The surface this nanobody covers is a helix, a neighbouring strand and the loop between them, on a thioredoxin family protein from Gammaproteobacteria. Nobody has measured binding here: every structure and effect comes from a computational prediction.

The target sequence is MKEVKVLGTGCTKCIKTIEIISKIADELNIEVQINKVTDPETIMGYGVMTTPAIIINDVNVHSGSIPHRNEIETWLRDD

The starting nanobody is QVQLVESGGGLVQAGGSLRLSCAASGRTYDIKQMGWFRQAPGKEREFVAAISYRGRVTYYADSVKGRFTISRDNAKNTVYLQMNSLKPEDTAVYYCAAFGKDSYDFSPSYVDYWGQGTQVTVSS

The predicted pose of the binder on its target:
Amino acid sequence: MKEVKVLGTGCTKCIKTIEIISKIADELNIEVQINKVTDPETIMGYGVMTTPAIIINDVNVHSGSIPHRNEIETWLRDD
Amino acid sequence: QVQLVESGGGLVQAGGSLRLSCAASGRTYDIKQMGWFRQAPGKEREFVAAISYRGRVTYYADSVKGRFTISRDNAKNTVYLQMNSLKPEDTAVYYCAAFGKDSYDFSPSYVDYWGQGTQVTVSS
């Protein structure tokens, strides 16, 4: 099971990011836990400069835009 | 059209555990995501956890991650919330929620069906 943190204060891009990751995980039959992180102090603690930001295995793999499908597939298939 | 019945609420000491269940009946084929919300006295109803139709994707509010686990048994049309390491701040009425279409906002306004609620009280 992969833990995916989506950092952002509930913006439209943040919601769409969660949607796209969820749909791809379901299509690939991959177990994913999505943690929506909206608290500004917590977000600042991760040191990200832009949102939405995506943290997998404590690594910021993407920020500042809605990720593309091929990027998401790469992340979900990697260990 | 869809009825949701919660069970498993009660009084528990801080640090304790409790498992909530929510059984769906009626036109359950119309249900996609299911989840849990909670409402403490004087506060707005807030999102706790949700689970996708196939049960592969789970979502948690920041305040409960690592302590609460949502799961789903589609053969029984039932969703569960395992609550561990309970804190007095978790005291609330917990509502089962069902979405007729997938929502990634998890705002209460997108919920199509609500349960009656079950009280969870965590004493210090």
């Amino acid at each position: 099971m992969k833990e995916v943190k989506v950092l952002g204060t509930g913006c439209t891009k943040c919601i769409k990011t969660i949607e796209i990751i969820s749909k791809i995980a379901d299509e690939l039959n991959i177990e994913v836990q999505i943690n929506k992180v909206t608290d500004p102090e917590t977000i600042m603690g991760y040191g990200v400069m832009t949102t939405p930001a995506i943290i997998i295995n404590d690594v910021n793999v993407h920020s500042g835009s809605i990720p593309h499908r091929n990027e998401i597939e790469t992340w979900l298939r990697d260990d | 059209q869809v009825q949701l019945v919660e069970s498993g609420g009660g009084l528990v000491q801080a640090g304790g555990s409790l498992r909530l269940s929510c059984a769906a009946s009626g036109r359950t084929y119309d249900i996609k995501q299911m989840g849990w919300f909670r409402q403490a006295p004087g506060k707005e109803r807030e999102f706790v956890a949700a689970i996708s139709y196939r049960g592969r994707v789970t979502y948690y509010a920041d305040s409960v991650k690592g302590r609460f686990t949502i799961s789903r048994d589609n053969a029984k049309n039932t969703v569960y919330l395992q609550m561990n390491s309970l804190k007095p701040e978790d005291t609330a009425v917990y509502y089962c929620a069902a979405f007729g279409k997938d929502s990634y906002d998890f705002s209460p306004s997108y919920v199509d069906y609500w349960g009656q609620g079950t009280q969870v009280t965590v004493s210090s």

Numbering is sequential along each chain and follows no antibody scheme. The binder's T58 and Y60 pair their backbones with the target strand at V32 and I34. Binder V57, Y59, Y104 and D105 cover the helix between target I15 and S22, while binder R54 and R56 reach target D26 and the loop at N29 and E31.

What does Y104L/D105G do in CDR3? This candidate underperforms the start in silico. Leucine only grazes target E19 and S22, where tyrosine lay against both and I18, and glycine lets go of target I15. The smaller pair apparently leaves the helix poorly covered.

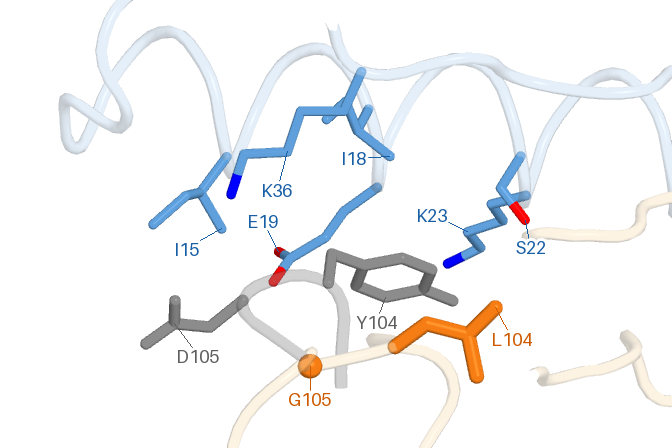
Y104L/D105G beside target I15, I18, E19 and S22, with old side chains gray, new ones orange and target residues blue. Only one of the repeated predictions is pictured each time, with dashes for its possible hydrogen bonds; the text goes by what most predictions agree on, which may be fewer bonds.

How does the charge reversal D105K fare? It ranks lower than the start. Lysine still rests on target I15 and adds a backbone hydrogen bond to K36, so lost contacts are no explanation. A positive charge may be unwelcome near that target lysine.

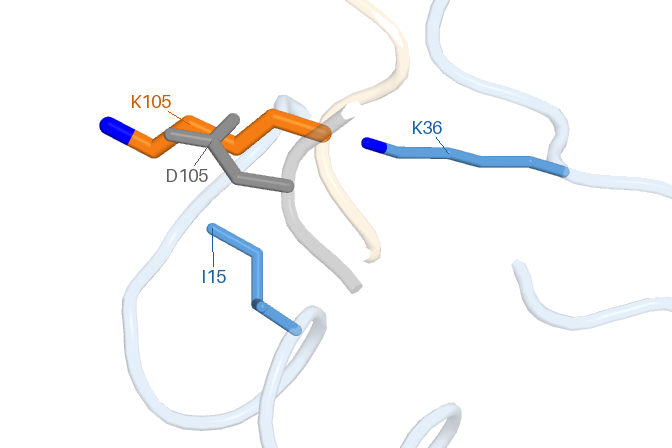
D105K with target I15 and K36.

What happens with S52G/V57Y/Y104Q, spanning CDR2 and CDR3? Binding is predicted to be severely impaired, and the binder has no reliable placement. The valine on target S22 and I34 grows bulky while the ring on the helix disappears, and either could be responsible.

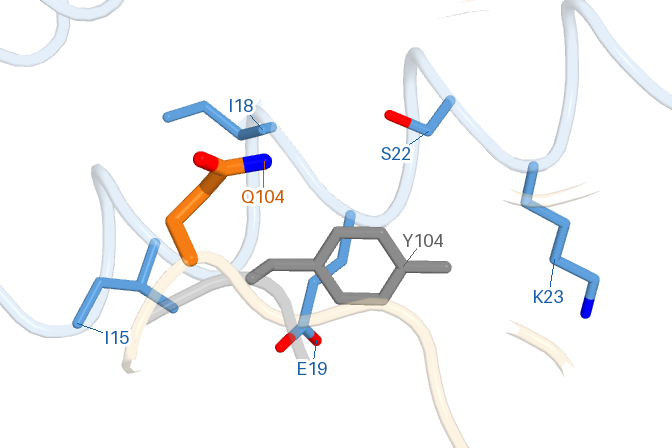
Y104Q with target I18, E19 and S22.

And T58N/Y104D? The pair scores far below the start, again without a trustworthy pose. Aspartate would put a negative charge beside target E19, and asparagine is less suited to a strand than threonine, so both are suspects.

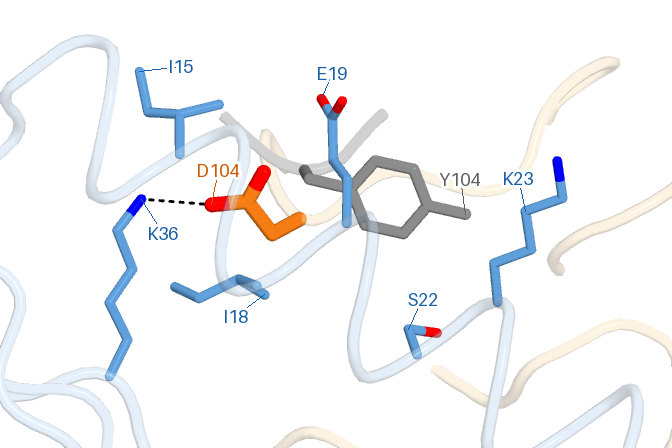
Y104D with target I18, E19 and S22.

What does Y104L do alone? It is predicted to impair binding relative to the start. Leucine reaches target I18 and E19 but misses S22, and other contacts lapse, including binder D105 on target I15. A broad ring seems to span this helix better than a branched chain.

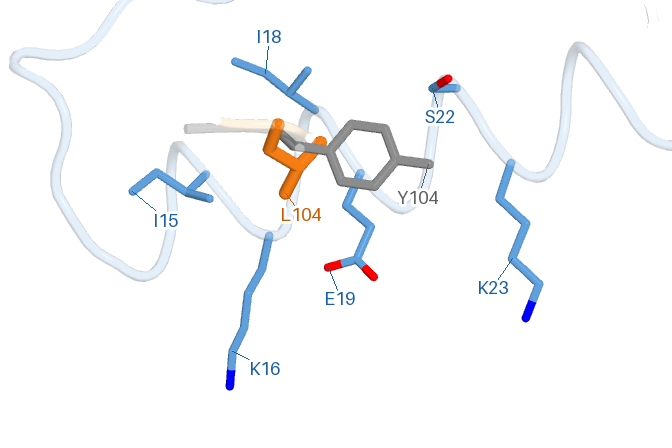
Y104L with target I18, E19 and S22.

How does V57R play out in CDR2? It ranks about level with the start, which remains the incumbent. Arginine trades target I34 for V32 and a salt bridge with D26, but binder R54 loses its hydrogen bond to D26. Gains and losses may cancel.

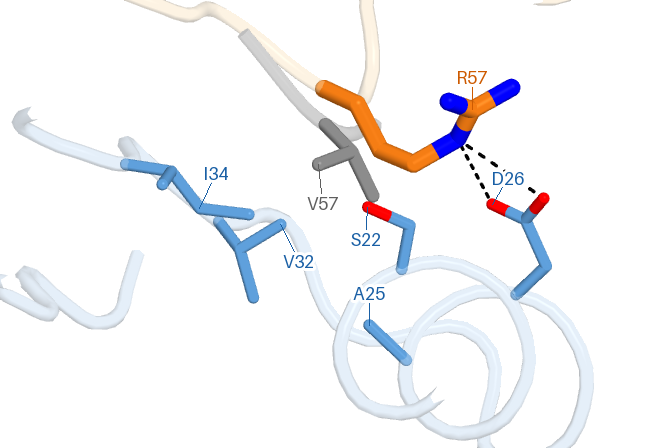
V57R with target S22, D26, V32 and I34.

What about its neighbour, with T58K? This candidate outperforms the start in silico and becomes the incumbent. Lysine keeps the backbone bonds to target V32 and I34 and touches M1. Binder Y60 and D62 now pair with the backbone of target K36, though V57R gained those bonds too without advancing, so they cannot be the whole story.

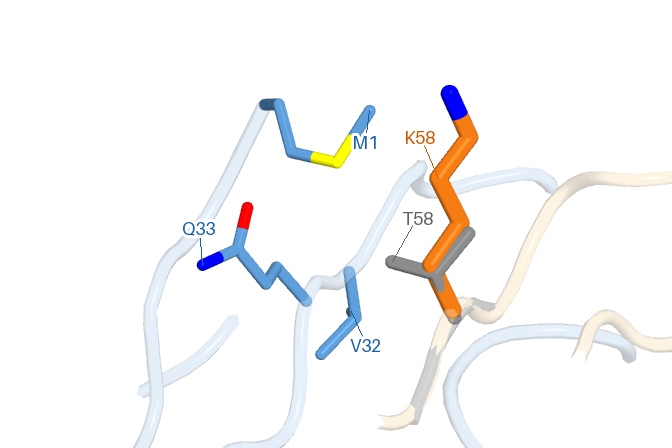
T58K with target M1, V32 and Q33.

With K58 in place, what follows from R54A/Y59N in CDR2? The candidate ranks far lower than the incumbent. Binder Y59 lay across target I18, S22 and I34 and hydrogen-bonded to S22, whereas asparagine retains only I34. Since R54 has no stable contact in this incumbent, the missing ring is the likelier cause.

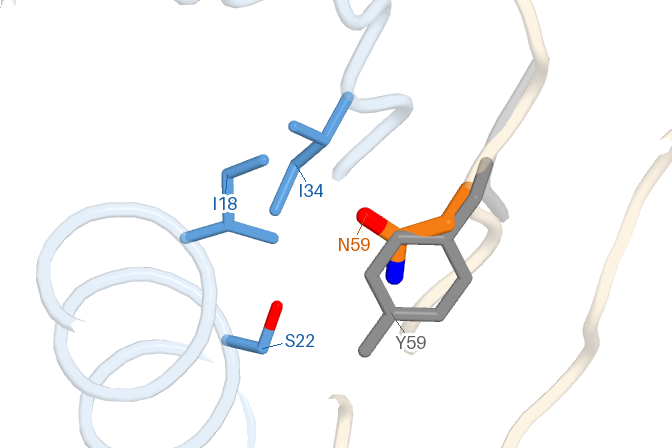
Y59N with target I18, S22 and I34.

Where does R56N/Y104I/D105M land? It scores far below the incumbent, with no dependable pose. It removes both the binder arginine now salt-bridged to target D26 and the tyrosine on the helix, and the three substitutions cannot be judged separately.

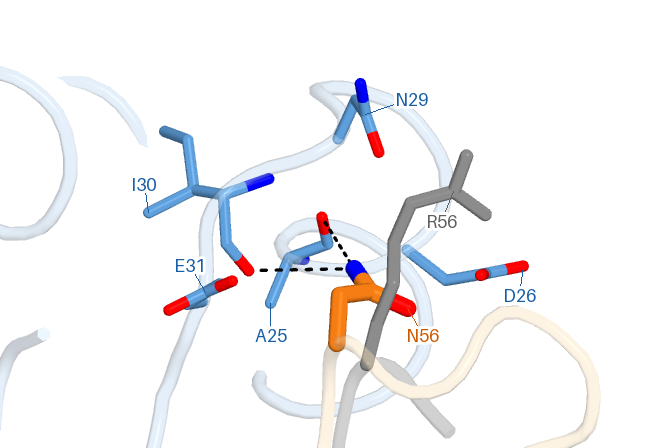
R56N with target D26, N29 and E31.

What comes of R56T/Y110D, in CDR2 and CDR3? The pair is predicted to improve binding and becomes the incumbent. Threonine hydrogen-bonds to target D26, nestles against I30 and keeps the backbone bond to V32, while binder R54 bonds to D26 and N29. A shorter side chain may make room for that arginine. Position 110 makes no lasting contact before or after, though it could contribute indirectly.

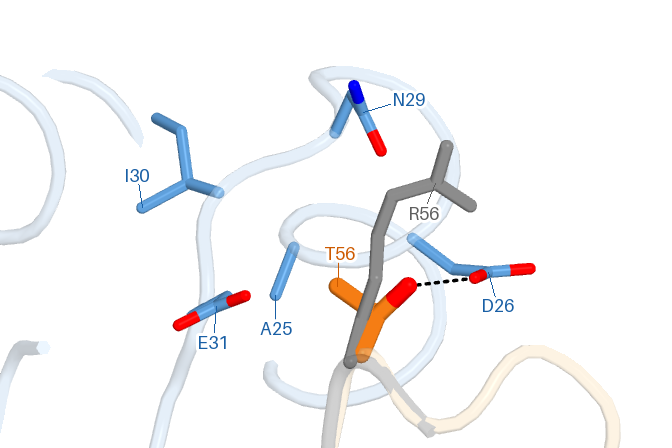
R56T with target D26, N29 and I30.

How does R54K/Y104L do on this background? It underperforms badly in silico, and its placement is uncertain. Y104L was already costly alone, and lysine may fail to reproduce arginine's hydrogen bonds to target D26 and N29.

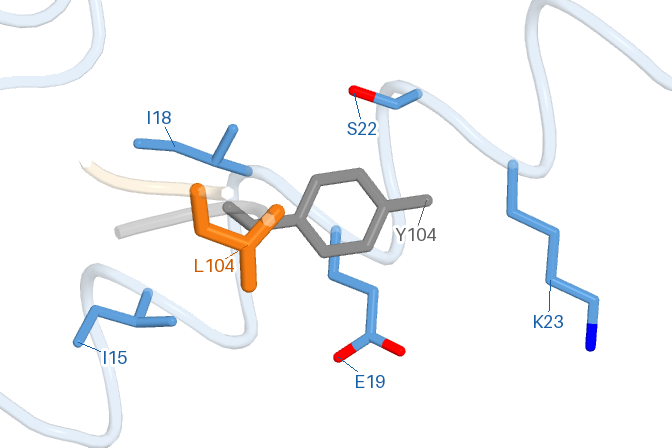
Y104L with target I18, E19 and S22.

What about R54F/Y59W/Y104G? This candidate ranks far lower than the incumbent. Glycine merely brushes the helix, tryptophan loses target I18 and the hydrogen bond to S22, and phenylalanine gives up target N29. Binder Y60 also loses its backbone bonds to the strand, suggesting that the whole interface has shifted.

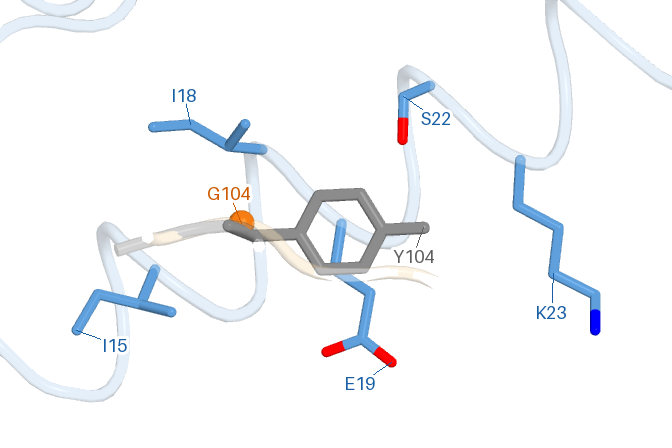
Y104G with target I15, I18, E19 and S22.

What is the effect of R54I/D105R? It is predicted to impair binding sharply. Isoleucine cannot replace the side-chain hydrogen bonding of R54, and binder T56 loses its bond to target D26. Arginine at 105 keeps the contacts with target I15 and K36 but brings a positive charge, as D105K did.

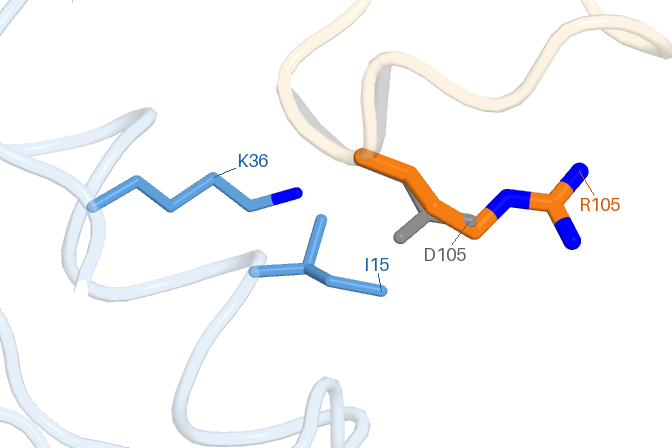
D105R with target I15 and K36.

What if K58T restores the original residue? The score is essentially unchanged, and the incumbent keeps K58. Both residues make the same backbone bonds to target V32 and I34, so lysine's earlier advantage seems to depend on its surroundings.

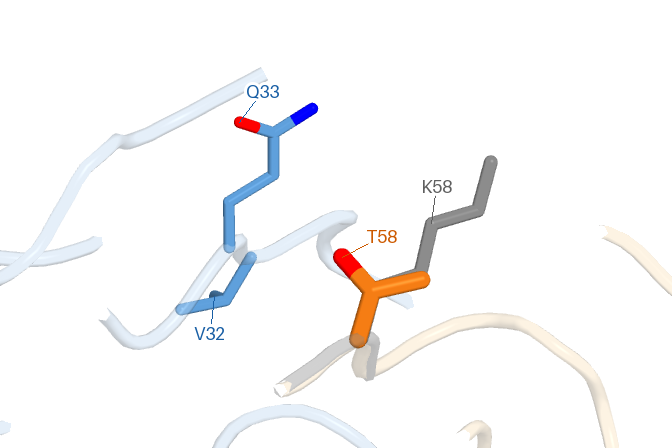
K58T with target V32 and Q33.

How does R54T/Y104F compare? It roughly ties the incumbent and is not carried forward. Phenylalanine covers target I18, E19 and S22 just as tyrosine does, suggesting that the ring matters more than the hydroxyl. Threonine loses target N29 but still hydrogen-bonds to D26.

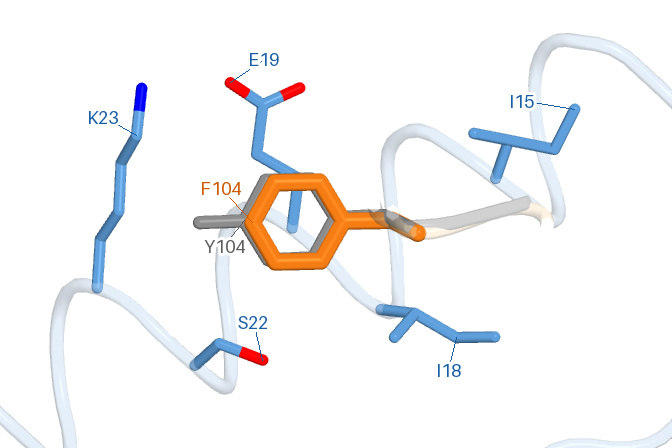
Y104F with target I18, E19 and S22.

What does Y59K do by itself? It scores far below the incumbent. Lysine leaves target I18 and only skims S22 and I34. A flexible, charged chain is probably a poor cover for the two isoleucines where helix meets strand.

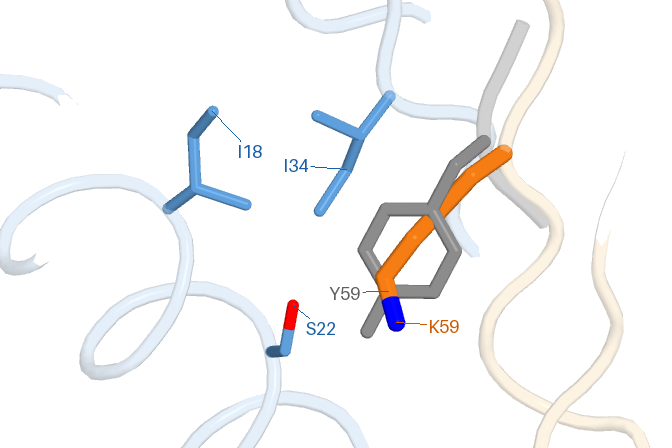
Y59K with target I18, S22 and I34.

And Y59L at the same position? It ranks lower than the incumbent, though less drastically. Leucine keeps target I18 and I34 but loses both packing and hydrogen bonding at S22. Hydrophobicity appears to do only part of tyrosine's job.

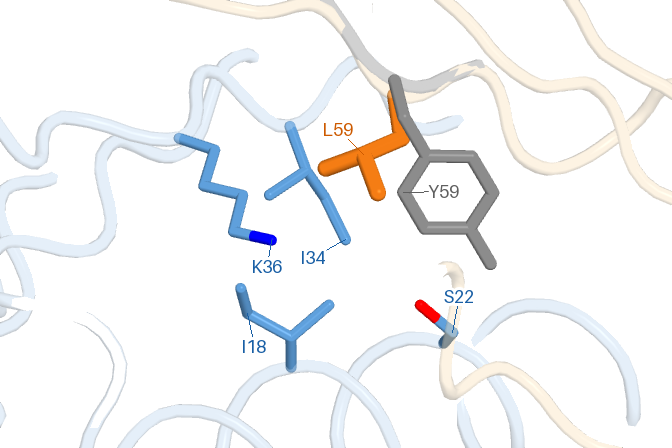
Y59L with target I18, S22 and I34.

What results from R54S/T56N in CDR2? Predicted binding hardly moves, and the incumbent stays. Both new residues hydrogen-bond to target D26, and asparagine takes over the bond to N29. Small polar side chains can apparently share this work.

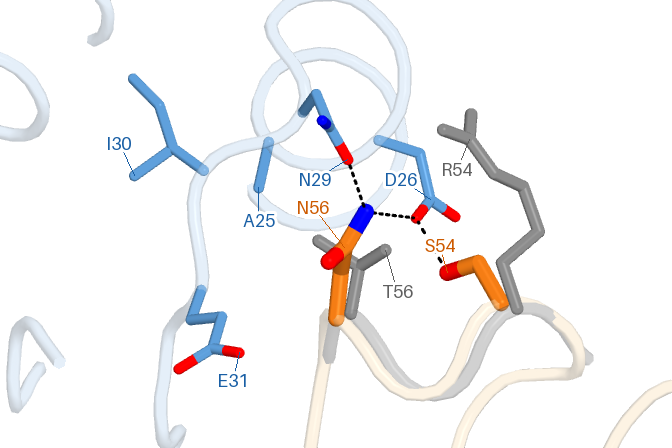
R54S/T56N with target D26, N29 and I30.

How does S52N/K58T/D105A fare across the two loops? It outperforms the incumbent in silico and replaces it. Asparagine only just reaches target D26, threonine preserves the strand pairing, and alanine keeps both the packing on target I15 and the backbone bond to K36. K58T alone was neutral, which points to the other two substitutions. Shedding a charge beside I15 may help, but the contacts do not explain the gain.

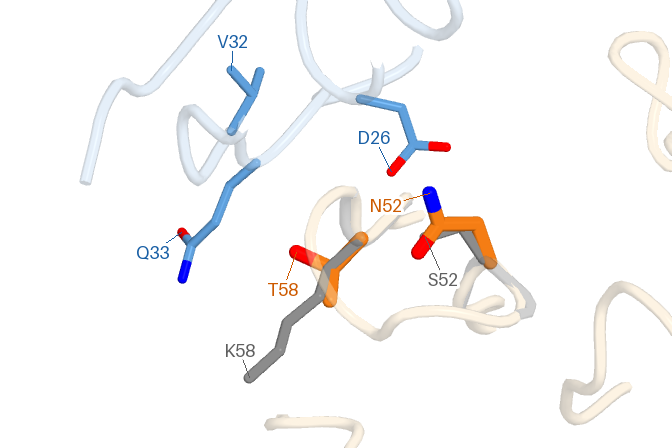
S52N/K58T with target D26, V32 and Q33.

This is the best design overall, differing from the start by S52N/R56T/D105A/Y110D. It ranks far higher than the start, with a confidently predicted interface.

Its sequence is QVQLVESGGGLVQAGGSLRLSCAASGRTYDIKQMGWFRQAPGKEREFVAAINYRGTVTYYADSVKGRFTISRDNAKNTVYLQMNSLKPEDTAVYYCAAFGKDSYAFSPSDVDYWGQGTQVTVSS

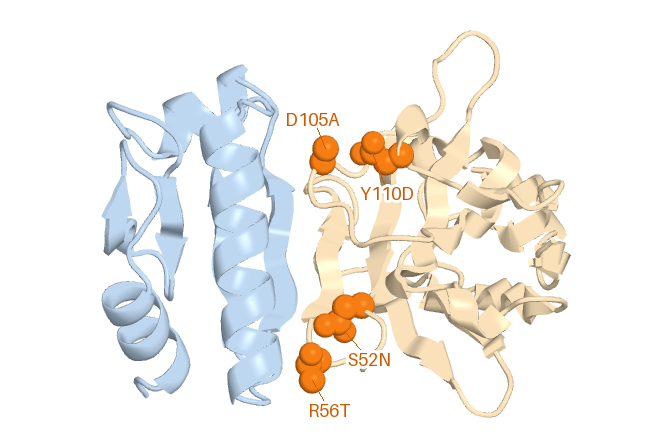
The whole final complex, with the target pale blue, the binder pale orange and side chains that differ from the start as orange spheres.

For this target, the predictions favor a binder whose backbone at 56, 58, 60 and 62 pairs with the target strand at V32, I34 and K36, with threonine or lysine serving at 58. They favor two rings over the helix: tyrosine at binder 59, covering target I18 and I34 while hydrogen-bonding to S22, and tyrosine or phenylalanine at binder 104, spanning target I18, E19 and S22.

Near target D26 and N29, the preference is for hydrogen-bonding side chains at binder 54 and 56, such as arginine with threonine or serine with asparagine. Alanine suffices at binder 105, against target I15. The predictions argue against giving up either ring, against a positive charge at 105 and, less certainly because it was never tested alone, against a nonpolar residue at 54.